The target is a MIP18 family-like domain-containing protein: MAGTPEQPAVTTEVAPDATVKPEDVIEVLRQCFDPEIPVNIIDLGLVYDIAIKPARVDVKMTLTALGCPMAADVMADVRDHLLTLPGIADAGVDIVYEPVWTPERMSEEARWELGMV

The starting design is a 67-residue minibinder: PPPGPYPLSPRQLAIIRWFAEQNDAASFSYRIEEVDGDLLRVFVEIITKSGEVRRFRFPFRARRAAQ

Folding the sequences together gives this model.
Amino acid sequence: MAGTPEQPAVTTEVAPDATVKPEDVIEVLRQCFDPEIPVNIIDLGLVYDIAIKPARVDVKMTLTALGCPMAADVMADVRDHLLTLPGIADAGVDIVYEPVWTPERMSEEARWELGMV
Amino acid sequence: PPPGPYPLSPRQLAIIRWFAEQNDAASFSYRIEEVDGDLLRVFVEIITKSGEVRRFRFPFRARRAAQ
């Protein structure tokens, strides 16, 4: 499967002595789904940054529309999932609007799930 | 796109527009079929710049109105 389309990488920052690995955070975030498109937020390319501290994870992600009525529900769902990580006592979710999300950010898996390949 | 009581969200539209562009669309249209009340089947028809007609289906979810 050489030639996988380039998906922008999620920027990760890991503090010294953090016990949670980026892979674990990403896997948990794959359990969080967009309410309009049946694809997880990682594969949809909505997550921009992950910052991992010994007892805290902070996620920066986007939504595509101003006034999205589901924004608070999505943020709460992401936070709740992050809190399932062993050793994590707190989590933050920050909604940003830059860089602007485009469908190009979707992974090959997301495109497959939507019937684009 | 047909006028109607069934608008797609901005994100759903962005995906369809992007997909049409990736298929060299000169024009495209779509129609929506509701399945089981909360699943949308979006049928997209693309006419390429070379005149080829291509048809696709997208599985989206309907937004629920606030209760």
């Amino acid at each position: 499967m050489a030639g996988t389309p380039e998906q922008p990488a999620v920027t990760t920052e890991v503090a010294p002595d953090a016990t949670v690995k980026p892979e674990d955070v990403i896997e948990v975030l794959r359990q969080c789904f967009d309410p309009e498109i049946p694809v997880n937020i990682i594969d949809l390319g909505l997550v921009y940054d992950i910052a991992i501290k010994p007892a805290r994870v902070d996620v920066k992600m986007t939504l595509t529309a101003l006034g999205c009525p589901m924004a608070a529900d999505v943020m709460a769902d992401v936070r709740d999932h992050l809190l399932t990580l062993p050793g994590i006592a707190d989590a933050g979710v920050d909604i940003v609007y830059e860089p602007v999300w485009t469908p190009e950010r979707m992974s090959e898996e997301a495109r497959w799930e939507l019937g684009m390949v | 796109p047909p006028p109607g009581p069934y608008p797609l969200s901005p994100r759903q539209l962005a995906i369809i527009r992007w997909f049409a562009e990736q298929n060299d669309a000169a024009s495209f249209s779509y129609r929506i079929e509701e399945v089981d009340g909360d699943l949308l089947r979006v049928f997209v028809e693309i006419i390429t710049k070379s005149g080829e007609v291509r048809r696709f289906r997208f599985p989206f979810r309907a937004r629920r109105a606030a209760q």

The site on the target includes the loop from F33 to P38, the loop residues T64, W101 and M106, the helical residues P103, E104, R111, E113 and L114, and G115 and M116 near the chain's end. All structures and outcomes here are computed, and real binding may differ. Each design is compared with the reference, the best so far. That begins as the starting design, which has no reliably predicted placement on the target.

## Positions 59, 61 and 63

Q: Do P to S at position 59, R to M at 61 and R to M at 63 disrupt association with the target?

A: No, predicted association is about the same, and the reference stays. A binding arrangement does emerge: binder M61, on the third strand, lies against target P35, E36 and P38 and hydrogen-bonds to E36, backbone to backbone. Binder M63 also meets target E36, while S59 only grazes the target. These contacts bring no overall advantage.

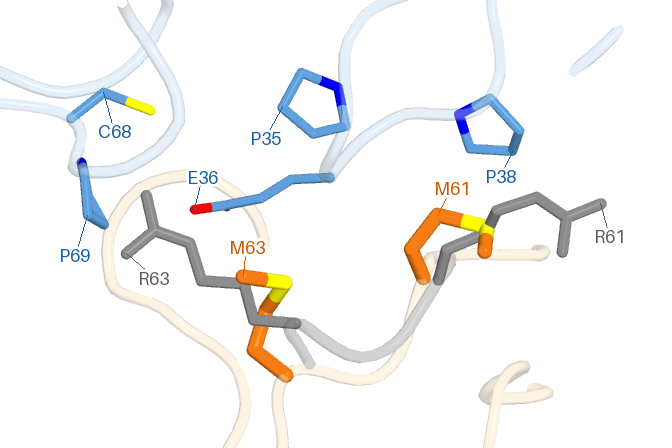
R to M at positions 61 and 63 near target P35, E36 and P38, with old side chains gray, new ones orange and target residues blue. Dashes in these pictures mark polar contacts in a single prediction; the text follows the consensus of the predictions, so the two can differ.

## Positions 15 and 59

Q: Do I to K at position 15 and P to H at 59 tend to improve or spoil binding?

A: They tend to spoil predicted binding. Neither design docks convincingly, so contacts cannot explain why. Trading a hydrophobic residue for a charge on the binder's first helix may be costly.

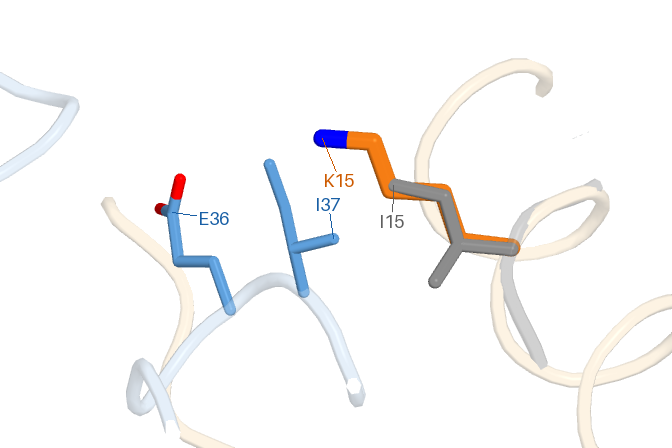
I to K at position 15 near target E36 and I37, with the old binder overlaid on the new pose.

## Positions 18 and 58

Q: Where do W to Y at position 18 and F to M at 58 belong: stronger binder, weaker binder or no change?

A: Stronger binder, as predicted, and this becomes the reference. The binder now has a defined placement. Its Y18, on the first helix, rests on target P103, E104 and R111 and hydrogen-bonds to R111. Its M58, on the third strand, meets target M116. Both residues are smaller than before and may fit more easily, though their contributions cannot be separated.

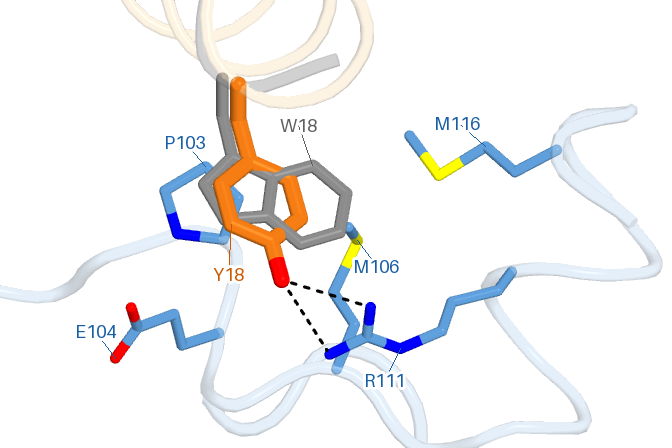
W to Y at position 18, with target P103, E104 and R111.

## Positions 11 and 58

Q: Suppose we can afford only improvements. Do R to E at position 11 and M to Y at 58 qualify?

A: They don't; predicted binding falls sharply, and the docking becomes unreliable. Binder R11 forms a salt bridge with target E36, which a glutamate could repel. A rigid ring at binder position 58 may also fit poorly where methionine meets target M116.

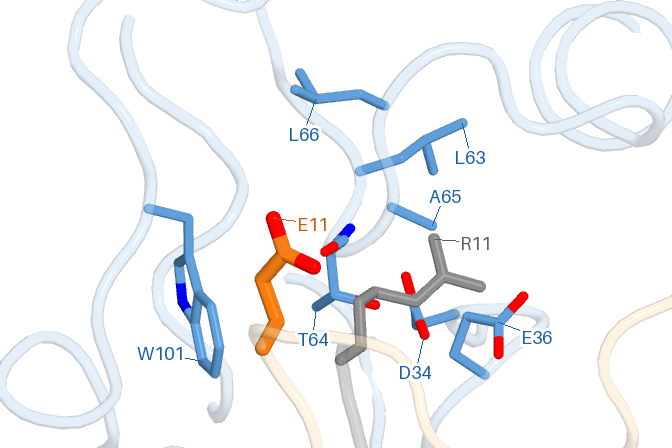
R to E at position 11, with target D34, E36 and T64.

## Positions 19, 58 and 60

Q: After F to I at position 19, M to W at 58 and F to H at 60, does the binder attach better?

A: No, it is predicted to attach far less well, with no clear placement. In the reference, binder F19 and M58 touch target M116, and binder F60 touches target I37. Extra bulk at 58 or polarity at 60 could upset these hydrophobic contacts.

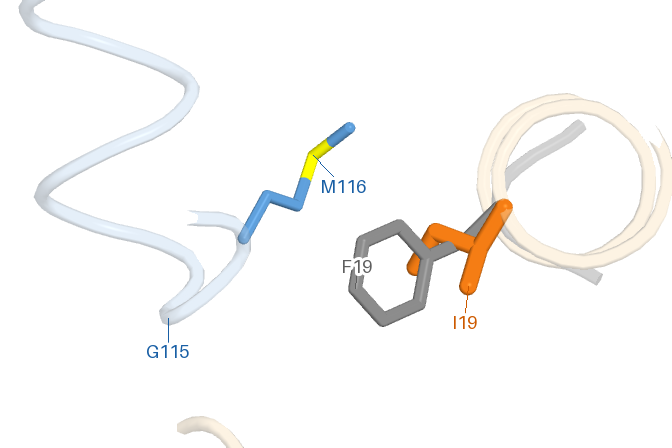
F to I at position 19, with target G115 and M116.

## Positions 15, 56 and 60

Q: What is the net effect of I to A at position 15, F to L at 56 and F to I at 60?

A: A large predicted loss, leaving no dependable docking. Binder I15 reaches target I37, W101 and M116, a patch that alanine is probably too short to fill. The binder also gives up the F60 ring against target I37, while its F56 is only marginally involved.

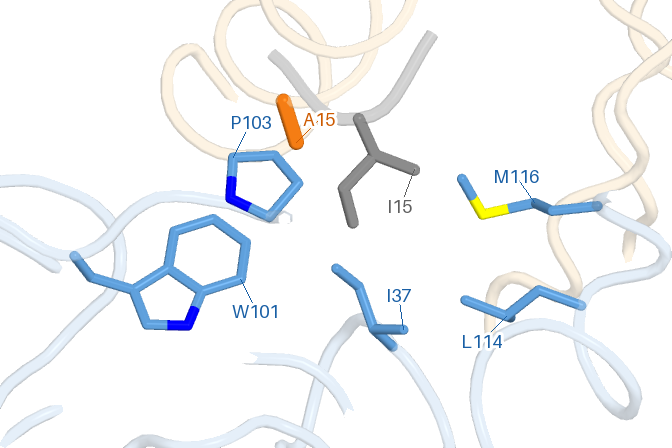
I to A at position 15, with target I37, W101 and M116.

## Positions 11 and 14

Q: Do R to V at position 11 and A to M at 14 disrupt association?

A: No, association is predicted to be promoted, and this is the new reference. Binder V11 gives up arginine's salt bridge to target E36 and sits against target T64 and W101. Where binder A14 only brushes target P103, methionine reaches both P103 and W101. Covering the tryptophan plausibly outweighs the lost charge pair.

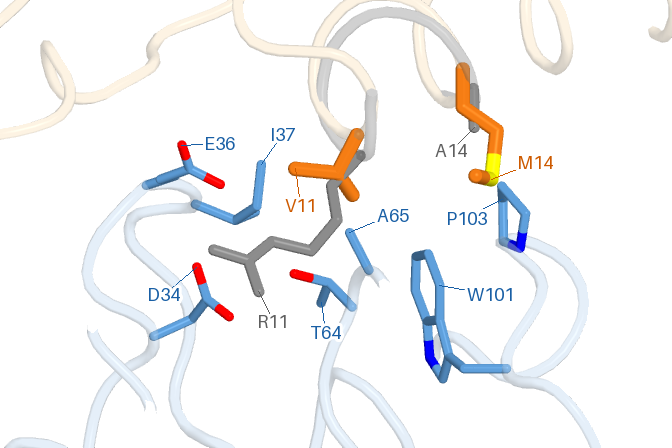
R to V at position 11 and A to M at 14, with target E36, T64, W101 and P103.

## Positions 18, 58 and 60

Q: Do Y to V at position 18, M to Y at 58 and F to Y at 60 improve or spoil binding?

A: They spoil predicted binding badly, and the placement becomes uncertain. Valine cannot supply binder Y18's broad contact with target P103 and E104, or its hydrogen bond to R111. Binder positions 58 and 60 both gain hydroxyls where the reference touches hydrophobic target L114. An aromatic at 58 again accompanies a loss, though never on its own.

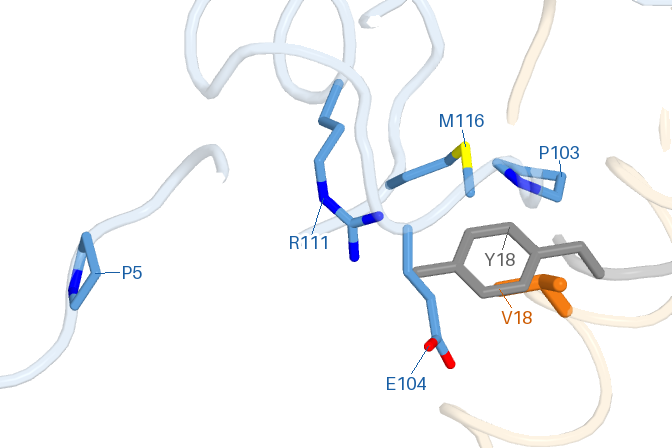
Y to V at position 18, with target P103, E104 and R111.

## Positions 11, 63 and 66

Q: Stronger, weaker or unchanged: V to I at position 11, R to D at 63 and A to F at 66?

A: Weaker, by prediction. Binder I11 adds contact with target I37, and binder F66 settles against target P69. But in the binder's final loop, R63's salt bridge to target E36 gives way to an aspartate close to that same negative charge. Repulsion is the likeliest explanation.

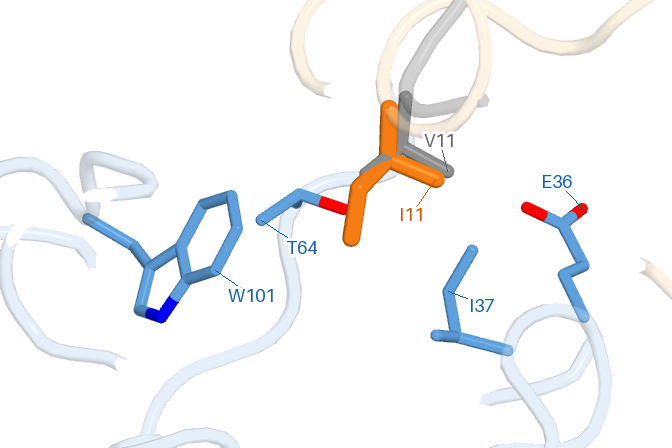
V to I at position 11, with target I37, T64 and W101.

## Positions 5 and 56

Q: Do P to G at position 5 and F to R at 56 qualify as an improvement?

A: They do; predicted binding rises, and both are carried forward. Binder F56, on the third strand, hardly reaches target G115, whereas arginine lies against it and hydrogen-bonds to its backbone. That long hydrogen-bond donor may be the reason, since binder position 5 makes no lasting contact either way.

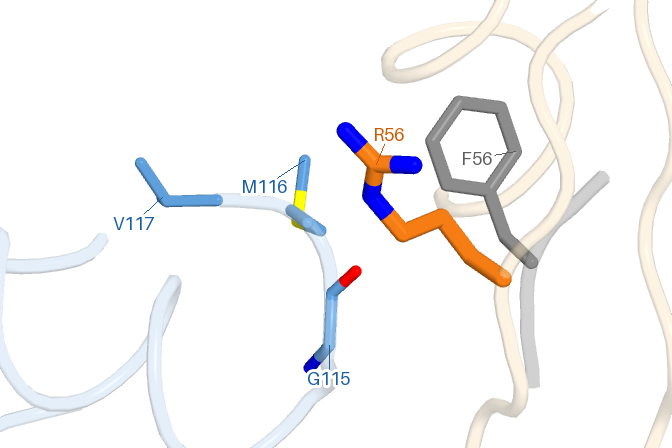
F to R at position 56, with target G115, M116 and V117.

## Positions 18 and 19

Q: After Y to W at position 18 and F to W at 19, does the binder attach better?

A: No, about as before in the prediction, so the reference stays. Binder W18 adds contact with target M106 but lacks tyrosine's hydrogen bond to R111, perhaps an even trade. Binder W19 meets target M116 just as phenylalanine does. There appears to be room for larger rings, but little reward.

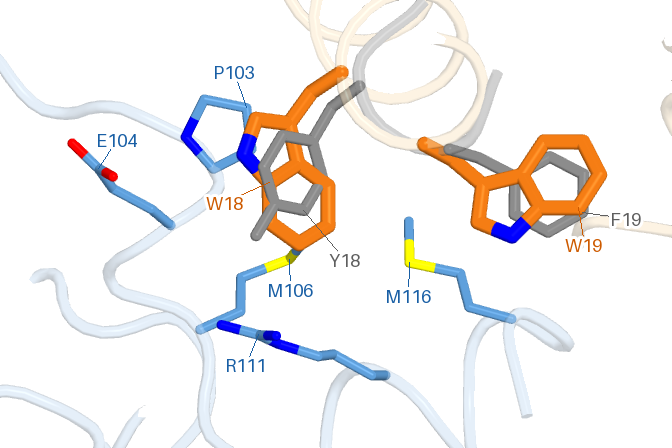
Y to W at position 18 and F to W at 19, with target P103, M106, R111 and M116.

## Positions 3, 15 and 19

Q: What is the net effect of P to Y at position 3, I to L at 15 and F to N at 19?

A: A predicted net gain, giving a new reference. Binder L15 keeps target I37 and trades W101 and L114 for P103, M106 and M116. Binder N19 still touches target M116, and its amide hydrogen-bonds to the G115 backbone, a bond that binder R56 now loses. Binder Y3 has no stable contact. Leucine's shape and asparagine's polarity may both help.

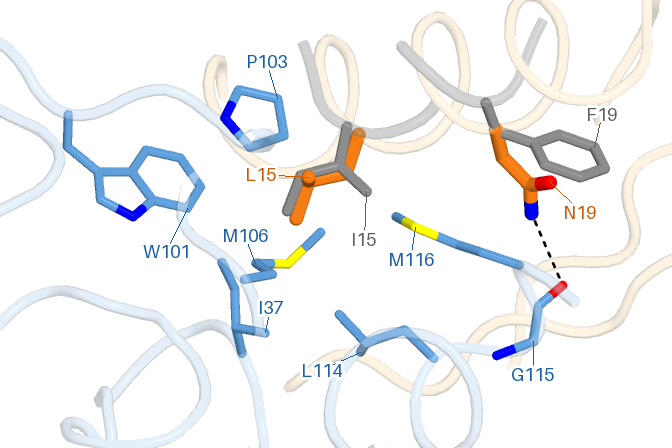
I to L at position 15 and F to N at 19, with target I37, P103, G115 and M116.

## Positions 1, 2 and 35

Q: Do P to G at position 1, P to R at 2 and V to A at 35 disrupt association?

A: No, predicted association is essentially unaffected, and the reference stays. These binder positions, in the opening loop and first strand, have no persistent target contact before or after.

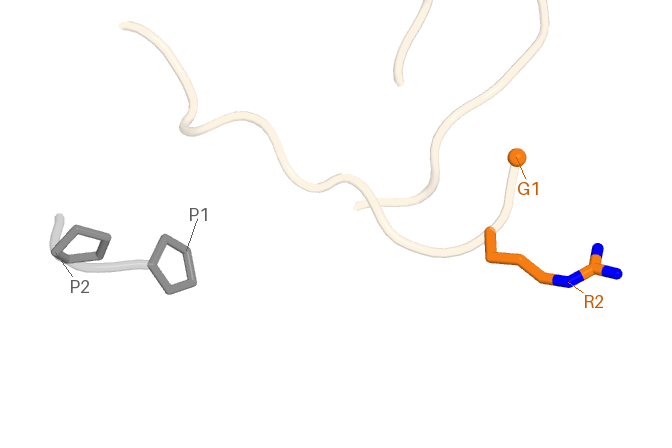
P to G at position 1 and P to R at 2, with the old binder overlaid on the new pose and no target residue close enough to draw.

## Positions 7, 24 and 65

Q: Do P to E at position 7, D to G at 24 and A to I at 65 improve or spoil binding?

A: They improve predicted binding and join the reference. None of these binder loop residues steadily touches the target, so any effect is presumably indirect. Elsewhere, binder N23 gains a hydrogen bond to the target M116 backbone, and binder L39 and F60 gain contact with target P38 and I37, respectively. Binder V11 and R63 lose some packing.

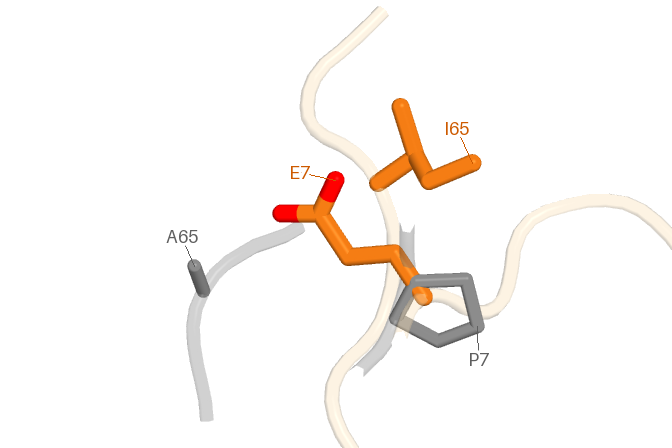
P to E at position 7 and A to I at 65, with no target residue close enough to draw.

## Positions 15 and 23

Q: Stronger, weaker or unchanged: L to M at position 15 and N to D at 23?

A: Much weaker, by prediction. Binder M15 touches target P103 and M106 but loses leucine's hold on I37 and M116. Binder D23 loses asparagine's hydrogen bond to the target M116 backbone, perhaps because aspartate cannot donate one. Either loss could be responsible.

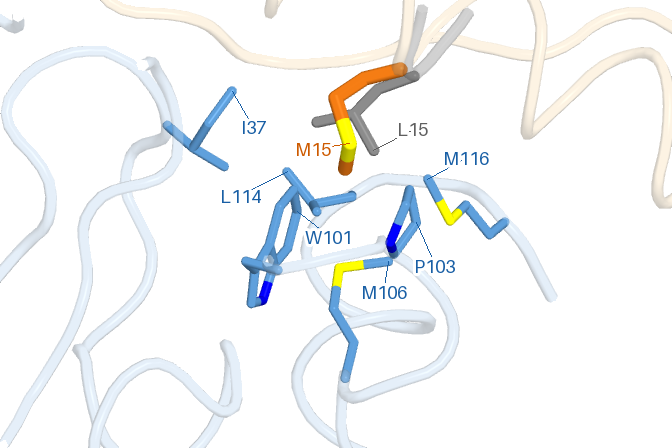
L to M at position 15, with target I37, P103, M106 and M116.

## Positions 14, 18 and 57

Q: Do M to I at position 14, Y to F at 18 and R to K at 57 qualify as an improvement?

A: They don't; predicted binding goes down. Binder I14 keeps target P103 but falls short of W101. Binder F18 preserves the ring contacts but lacks the hydroxyl that bonds to target E104 and R111. Binder position 57 stays peripheral, so the other substitutions are likelier causes.

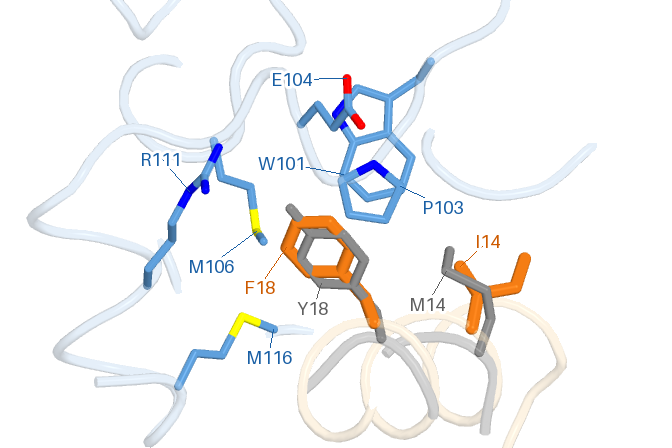
Y to F at position 18 and M to I at 14, with target W101, P103, E104 and R111.

## What this target wants

The best design is the reference reached by substituting positions 7, 24 and 65, and it is predicted to bind far better than the start: PPYGGYELSPVQLMLIRYNAEQNGAASFSYRIEEVDGDLLRVFVEIITKSGEVRRRRMPFRARRIAQ

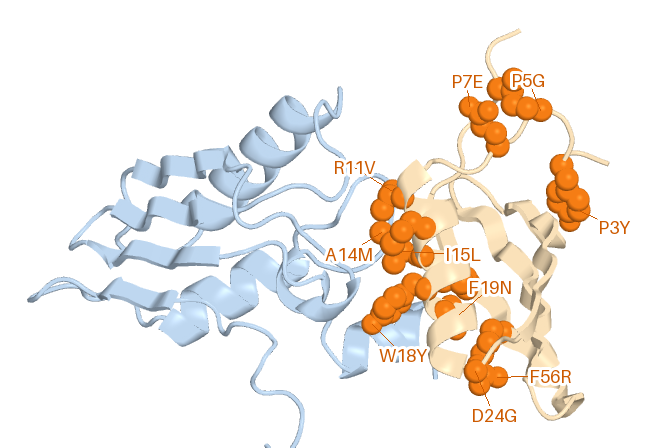
The whole final complex, with the target pale blue, the binder pale orange and side chains that differ from the start as orange spheres.

On the binder's first helix, the predictions favor valine at 11, a long hydrophobic side chain at 14 for target W101 and P103, and leucine at 15 spanning target I37, P103 and M116. Position 18 suits a large aromatic, with tyrosine also bonding to target E104 and R111. Asparagines at 19 and 23 engage the target backbone at G115 and M116, while binder S9 and Q12 hydrogen-bond to target E36.

On the third strand, they favor flexible M58 against target M116 and F60 against target I37. Binder P59 and R61, with L39 from the second strand, cover target P38, and R61 pairs its backbone with target E36.

The predictions argue against acidic binder residues at 11 or 63 near target E36, aspartate at 23, small side chains at 15 or 18, aromatics at 58 and replacing F60. Because these substitutions always come in groups, each preference remains an inference.